# Designing a minibinder against a Mycena venus tautomerase/MIF

The target is Tautomerase/MIF from Mycena venus.

Target sequence: MPHLLLLLNIPVSDDRAFARQFHKVSAKALGKPEAAITINITYNGTHAKGFLAFGLTVVGLDNPDSQVQEECKAIFFKFFTEELGIPEDRGFIHFHNPAYLGSAT

Starting binder sequence: SEEFTEEEEFALEKFDFSSQALMGLIEENADNLDENKERVFRSILESMKEFVEKELAERGIEVTEEMEAFFERHRERIERARQ

Backbone model:
């Protein structure tokens, strides 16, 4: 079950509507049902030094290979640009499979 | 005190972002933390450190003692929040 950790450094006018939209796009991008995805969104108020507007970490045991990961990243970047106006150079996306670091199942 | 170049700060900011997101997750799950979740949380920080180290290496930048201190301060903050 993928666990998505999103930190946002910019305001979102309707948090619930954004979260529902993000959940749908995440399921589509990862090729999984919405019920198989857990999302945590954190609003960061301490970006005084920061350039980044968002950071997304996708944690999963069955994360896709690197080629498919790039396709997923394109879907996510497009979503953040279209919904929040964030340029691609102000965000990052990282895939982590905890099995390589002694993870739990 | 110590000064990071703009390239170093850009890469280290990604670690700072991941650390802050993990703090938010810990706060939301404070009553439901178990050993497996804690192991996964620690692995996220280590994976993000490796991600940042790879970015620095691609730019010809090796990890310095100042950068290790930066990573360690964030790890300590996470460990205190767990307790």

All structures and changes in binding described here are computed predictions, and none has been checked by measurement.

## The edge of the interface

How does R82M change the binder's predicted affinity for the target? It probably raises it. Neither arginine nor methionine at this position in helix 3 makes a lasting contact with the target. Binder Ile44 newly rests against target His96, so the effect may be indirect. R82M is carried forward, and each mutant is built on and compared with the best design so far.

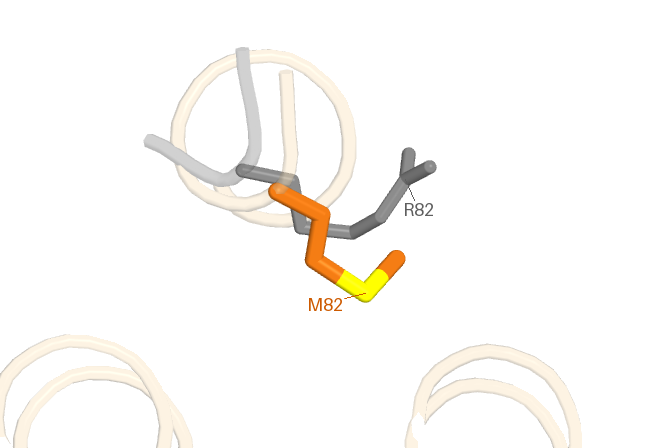
R82M, with the old side chain gray and the new one orange; target residues, blue in close-ups, are too distant to be drawn here. These views use one predicted model apiece and draw its polar contacts as dashes; the text counts only contacts that most of the models share.

## Helix 1 beside target Leu52 and Phe92

Is the K14F mutant predicted to bind more strongly than the best design so far? No, it is predicted to be far weaker. Binder Lys14 lies against target Leu52 and Phe92, presumably using the hydrocarbon part of its side chain. With phenylalanine there, the binder cannot be placed reliably on the target. A rigid ring may not fit, but no dependable contacts are available to confirm this.

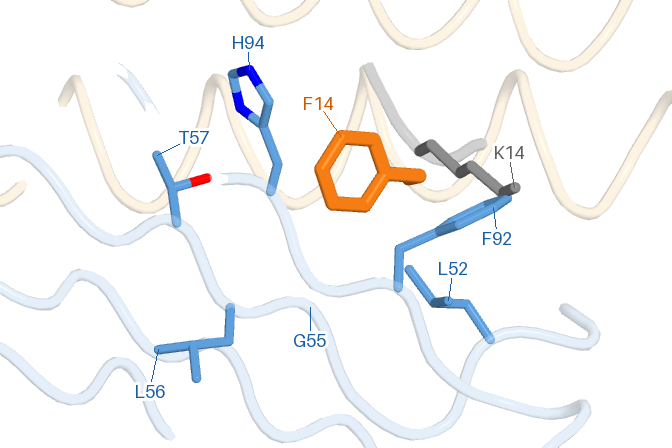
K14F with nearby target residues, including Leu52, Phe92 and His94.

Do F17V and L25I together reduce predicted affinity? Yes, they are expected to reduce it. Binder Phe17 touches target Leu7, Asn9, Leu52, Phe54 and Phe92, a mostly hydrophobic pocket, while the smaller valine misses Asn9 and Phe54. Binder residue 25 keeps target Leu5 and trades His3 for Asn40, and binder Glu28 loses its hydrogen bond to that asparagine. An underfilled pocket is a plausible cause, though the two replacements cannot be separated.

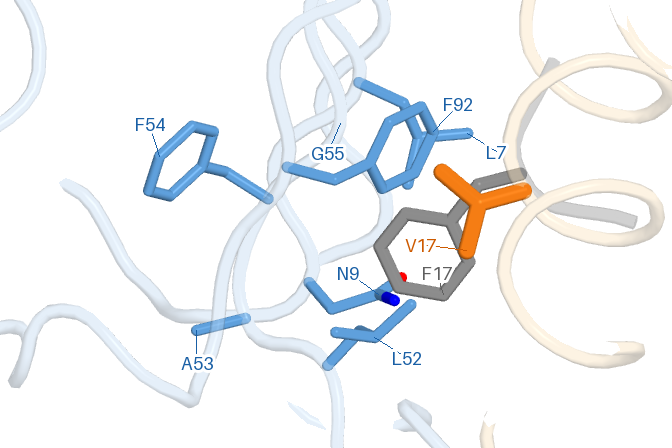
F17V among target residues including Leu7, Asn9, Leu52, Phe54 and Phe92.

Is the F17W mutant expected to gain or lose affinity? It is predicted to lose a great deal. Tryptophan keeps all the partners of binder Phe17 and adds target Ala53 and Gly55. A longer list of contacts need not mean a better fit, and the larger ring may crowd the pocket.

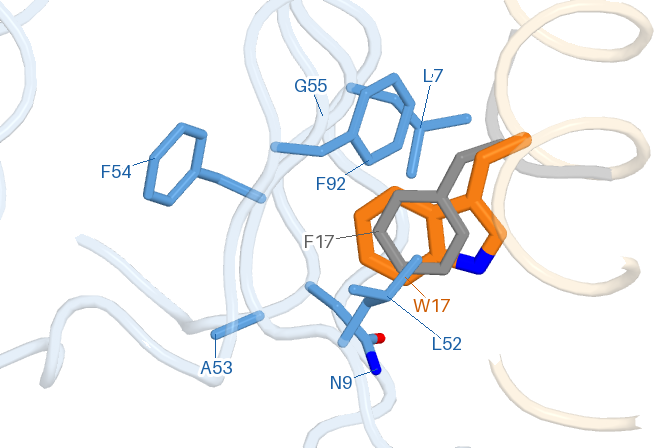
F17W among target residues including Leu52, Ala53, Phe54 and Gly55.

## Helix 2 along target His94 and His96

How does S47H change predicted affinity? It probably lowers it sharply. Binder Ser47 forms hydrogen bonds to target His94 and His96, which lie on a strand. Histidine touches both but bonds to neither, suggesting that a small hydroxyl suits this spacing better than a ring.

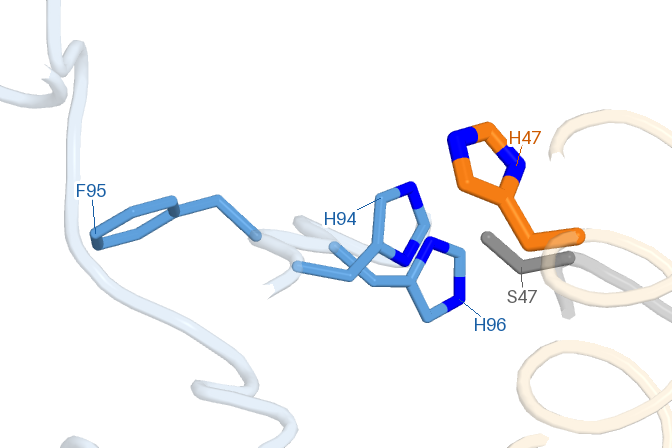
S47H beside target His94, Phe95 and His96.

Is the mutant with L25F and S47N a stronger binder in the model? No, it is predicted to be much weaker. Binder Asn47 keeps a hydrogen bond to target His96, adds one to the backbone of Asn97 and reaches Tyr100, but the bond to His94 is gone. Binder Phe25 touches target Leu5 and Asn40 and leaves His3. Both replacements of Ser47 thus give up the His94 bond, although L25F may share the blame here.

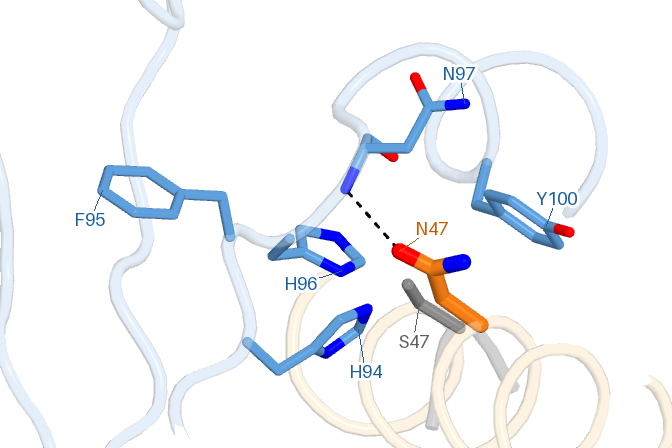
S47N with target residues including His94, His96, Asn97 and Tyr100.

Do S43G and F51M reduce predicted affinity? Yes, the pair is expected to reduce it. Binder Ser43 forms hydrogen bonds to target His96 through both its backbone and its side chain, whereas glycine only grazes that residue. Binder Met51 still meets target His94, as phenylalanine does. The lost bonds are the more visible explanation, but neither replacement is tested alone.

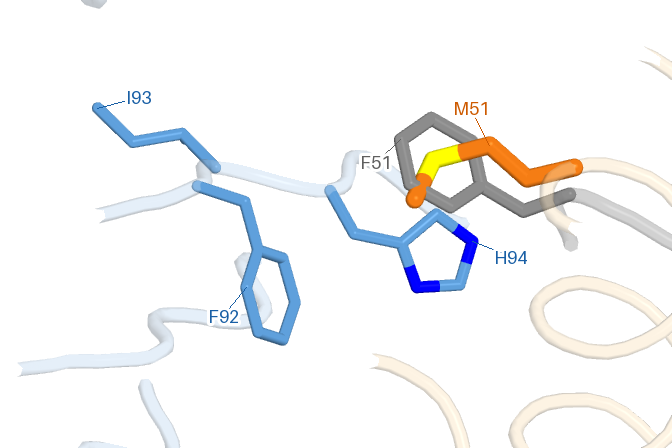
The binder's F51M beside target Phe92, Ile93 and His94.

## Packing across both helices

Is the K14L mutant expected to gain or lose affinity? A large loss is predicted. Leucine touches target Leu52 and Phe92 just as binder Lys14 does. Elsewhere, binder Glu13 stops resting on target Phe51, and the binder's own Phe51 gains target Phe92. These small shifts hardly explain the loss, but hydrophobic neighbors evidently do not guarantee that leucine will do better than lysine.

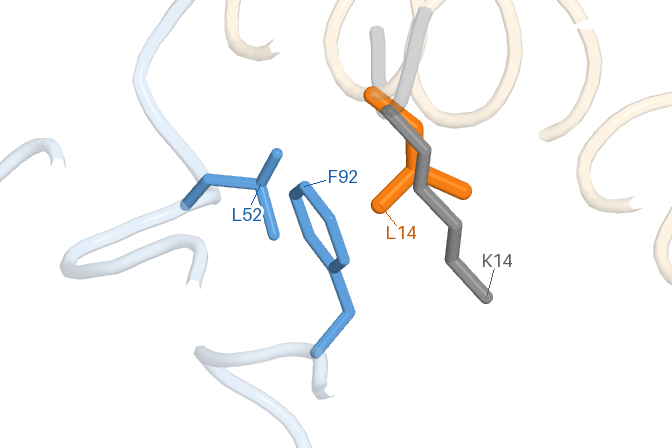
K14L beside target Leu52 and Phe92.

How do G24L and L25A change predicted affinity? They probably lower it greatly. Binder Gly24 only brushes target Asn40, while leucine there presses against Thr42. Shortening binder Leu25 to alanine removes its contacts with target His3 and Leu5. Farther along the helix, binder Phe10 loses target Leu52 and binder Phe17 gains target Gly55, so the redistributed bulk may shift how helix 1 sits.

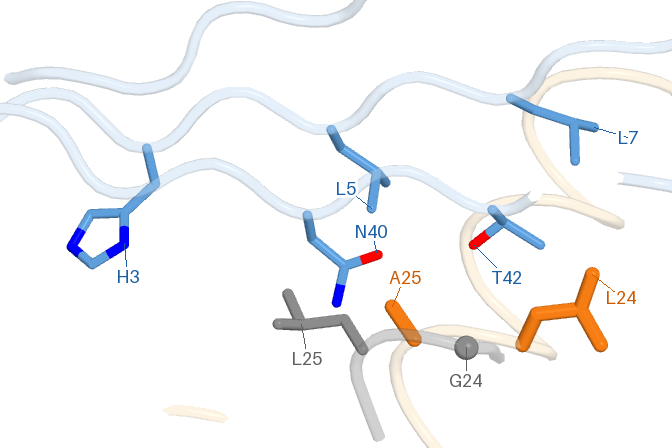
G24L and L25A with target His3, Leu5, Leu7, Asn40 and Thr42.

Is the mutant with M48N and F51Y predicted to be a stronger binder? No, it comes out far weaker in the model. Binder Met48 lies against target Phe92 and His94, but the shorter, polar asparagine only skims Thr57 and His94. Binder Tyr51 keeps target His94 and adds Phe92. Losing methionine's hydrophobic packing is a reasonable explanation, though the tyrosine may also contribute.

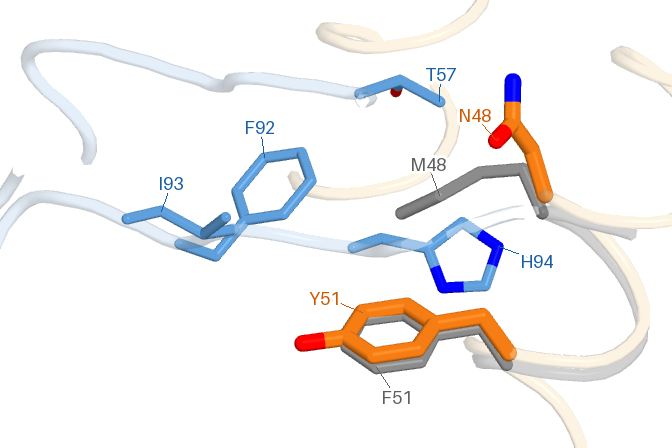
M48N and F51Y with target Thr57, Phe92, Ile93 and His94.

Does L25A alone reduce predicted affinity? No, it is expected to stay about the same, and the replacement is not kept. Binder Ala25 gives up target His3 and Leu5 and touches Asn40 instead. The leucine therefore seems dispensable, which points to G24L, alone or in combination, as the source of the loss when the two are paired.

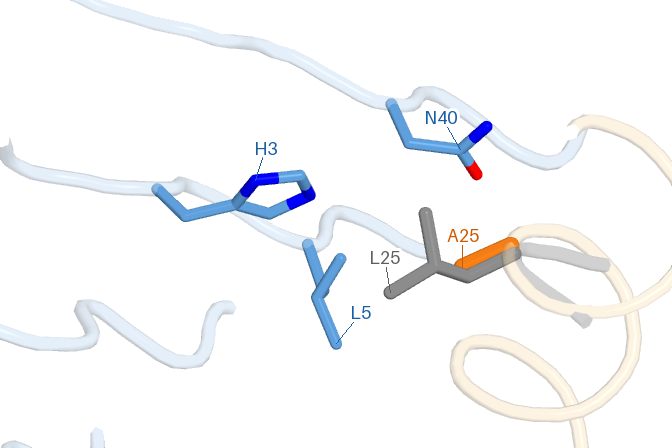
L25A with target His3, Leu5 and Asn40.

Is the mutant with R39E and F51H expected to gain or lose affinity? Likely neither: predicted affinity holds, and the pair is not adopted. Binder Arg39 rests on target Tyr100, a contact that glutamate lacks, while binder His51 keeps phenylalanine's contact with target His94. Binder Lys14 also slips away from target Leu52. Unless the effects cancel, neither lost contact appears essential.

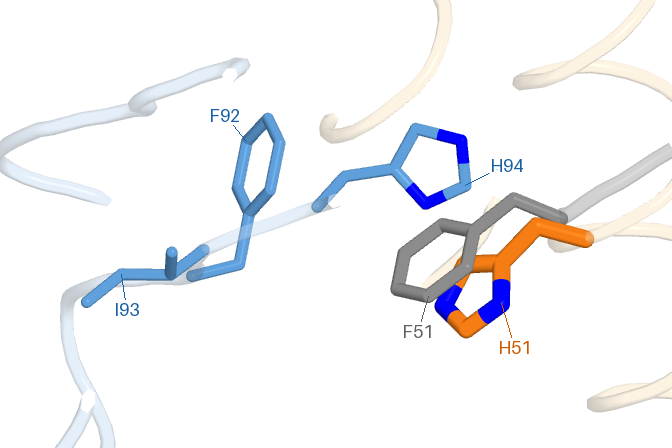
The binder's F51H beside target Phe92, Ile93 and His94.

## Polar groups along helix 1

How does K14R change predicted affinity? It probably lowers it sharply. Arginine preserves the positive charge of binder Lys14 and its contact with target Phe92, but loses Leu52. That contact also disappears in the previous mutant without harm, so it cannot be the whole explanation. Lysine's slim shape may matter along with its charge.

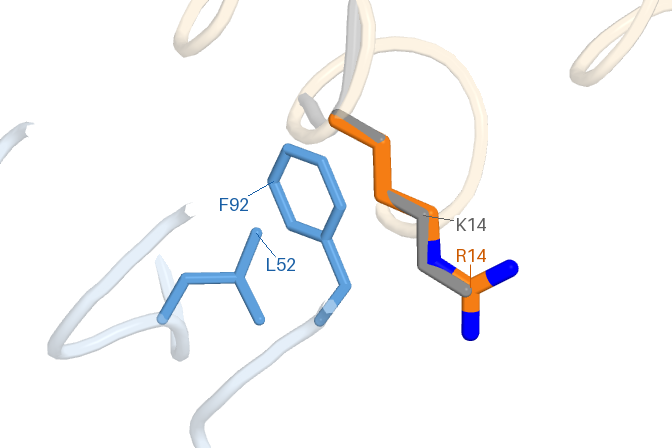
K14R beside target Leu52 and Phe92.

Is the mutant with K14L and Q20H a stronger binder in the model? No, it is predicted to be far weaker. Binder Leu14 again keeps target Leu52 and Phe92. Binder His20 retains glutamine's contact with target Leu7 but loses its hydrogen bond to Asn44, and binder Met48 moves from target Phe92 and His94 to Thr57. Since K14L alone already does badly, the cost of Q20H is unclear.

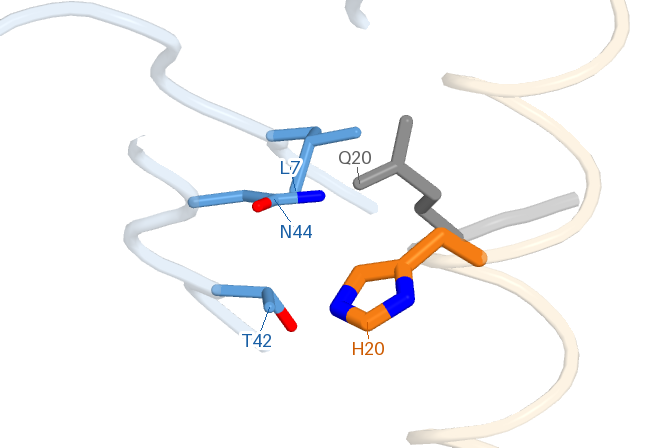
Q20H with target Leu7, Thr42 and Asn44.

Do F10Y and G24S reduce predicted affinity? No, they are expected to raise it, and both join R82M in the best design so far. Binder Tyr10 preserves the ring's packing against target Phe51 and Leu52 and adds a hydrogen bond to the backbone of Asp89. Where glycine only brushes target Asn40, binder Ser24 touches and hydrogen bonds to Thr42. Binder Glu6 also gains target Phe51. Each new hydroxyl seems to find a partner while adding little bulk, but neither can be credited separately.

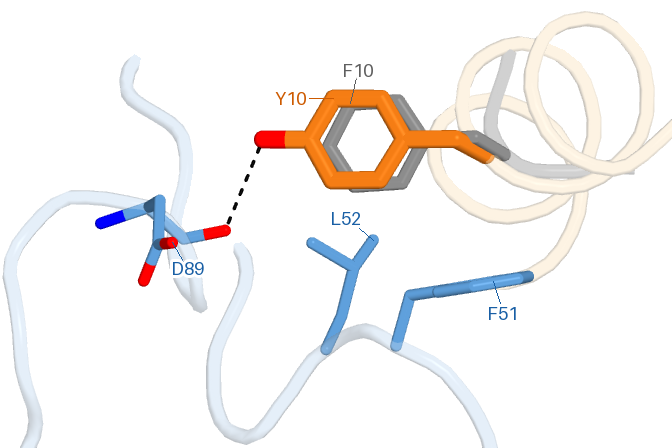
F10Y with target Phe51, Leu52 and Asp89.

## The hydrophobic surface around target Phe92

Is the mutant with L25F and M48N expected to gain or lose affinity? It is predicted to lose heavily. Before the replacements, binder Leu25 touches target Leu5 and Asn40, and binder Met48 touches target Phe92 and His94. Afterward, the model finds no trustworthy bound arrangement, so contacts cannot be compared. Each replacement also appears in an earlier poor mutant, but never alone.

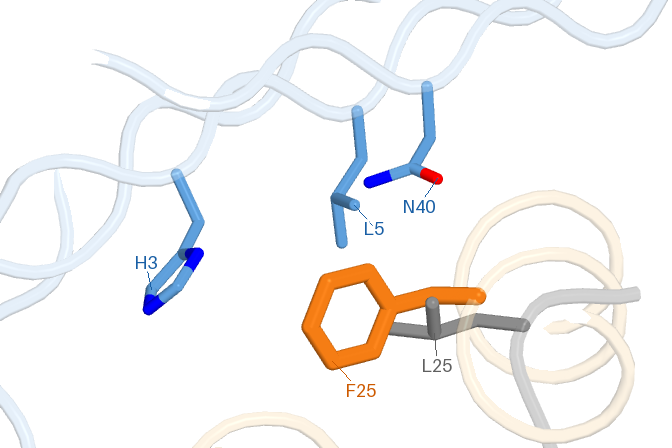
L25F with target His3, Leu5 and Asn40.

How do F17M and E38A change predicted affinity? They probably leave it about unchanged, and neither is kept. Binder Met17 loses target Asn9 but holds Leu7, Leu52, Phe54 and Phe92, so its flexible chain may fill the pocket adequately. Binder residue 38 has no lasting target contact in either form. Elsewhere, binder Ala21 gains target Leu7 and binder Glu6 loses target Phe51.

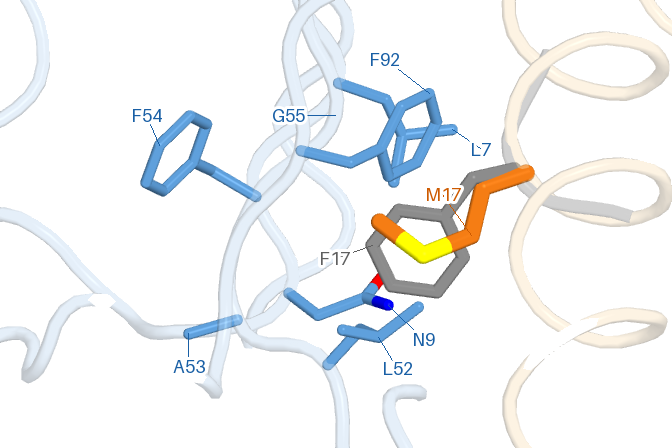
F17M among target residues including Leu7, Leu52, Phe54 and Phe92.

Is the mutant with F17M and E28N predicted to bind more strongly than the best design so far? No, it is about equivalent in the model and is not carried forward. Binder Met17 again keeps the hydrophobic partners of phenylalanine and misses target Asn9. Binder Asn28 lacks the hydrogen bond that glutamate makes to target Asn40, which suggests that this bond contributes little.

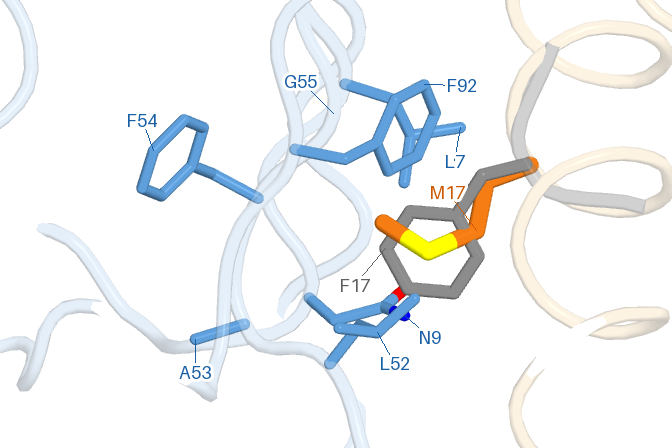
F17M with target residues including Leu7, Asn9, Phe54 and Phe92.

## What this target wants from a binder

The best design overall carries F10Y, G24S and R82M. It is predicted to bind far better than the starting design, and its interface is modelled with confidence.

Final binder sequence: SEEFTEEEEYALEKFDFSSQALMSLIEENADNLDENKERVFRSILESMKEFVEKELAERGIEVTEEMEAFFERHRERIERAMQ

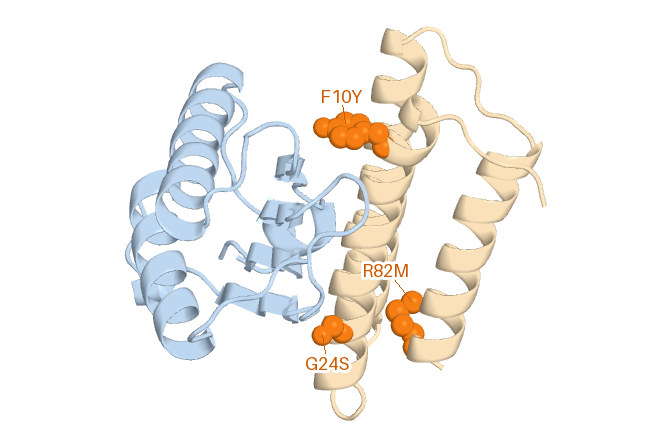
The final complex, with the target pale blue, the binder pale orange and the side chains from F10Y, G24S and R82M as orange spheres.

On binder helix 1, the predictions favor phenylalanine or methionine at position 17, filling the pocket formed by target Leu7, Leu52, Phe54 and Phe92, with lysine beside it at 14. They also favor Tyr10 and Ser24 as a pair, bonding to the target's Asp89 backbone and Thr42.

On binder helix 2, they favor a small serine at 47, bridging target His94 and His96. Paired replacements give less direct support for binder Ser43 against target His96, and for hydrophobic binder Met48 against target Phe92 and His94. Away from the interface, binder Met82 is preferred to arginine for reasons the contacts leave unclear.

The binder appears to tolerate Ala25, Asn28, and Glu39 together with His51. The predictions argue against phenylalanine, leucine or arginine at 14, tryptophan at 17 and histidine at 47. More tentatively, they also disfavor valine at 17, leucine at 24, phenylalanine at 25, glycine at 43 and asparagine at 47 or 48.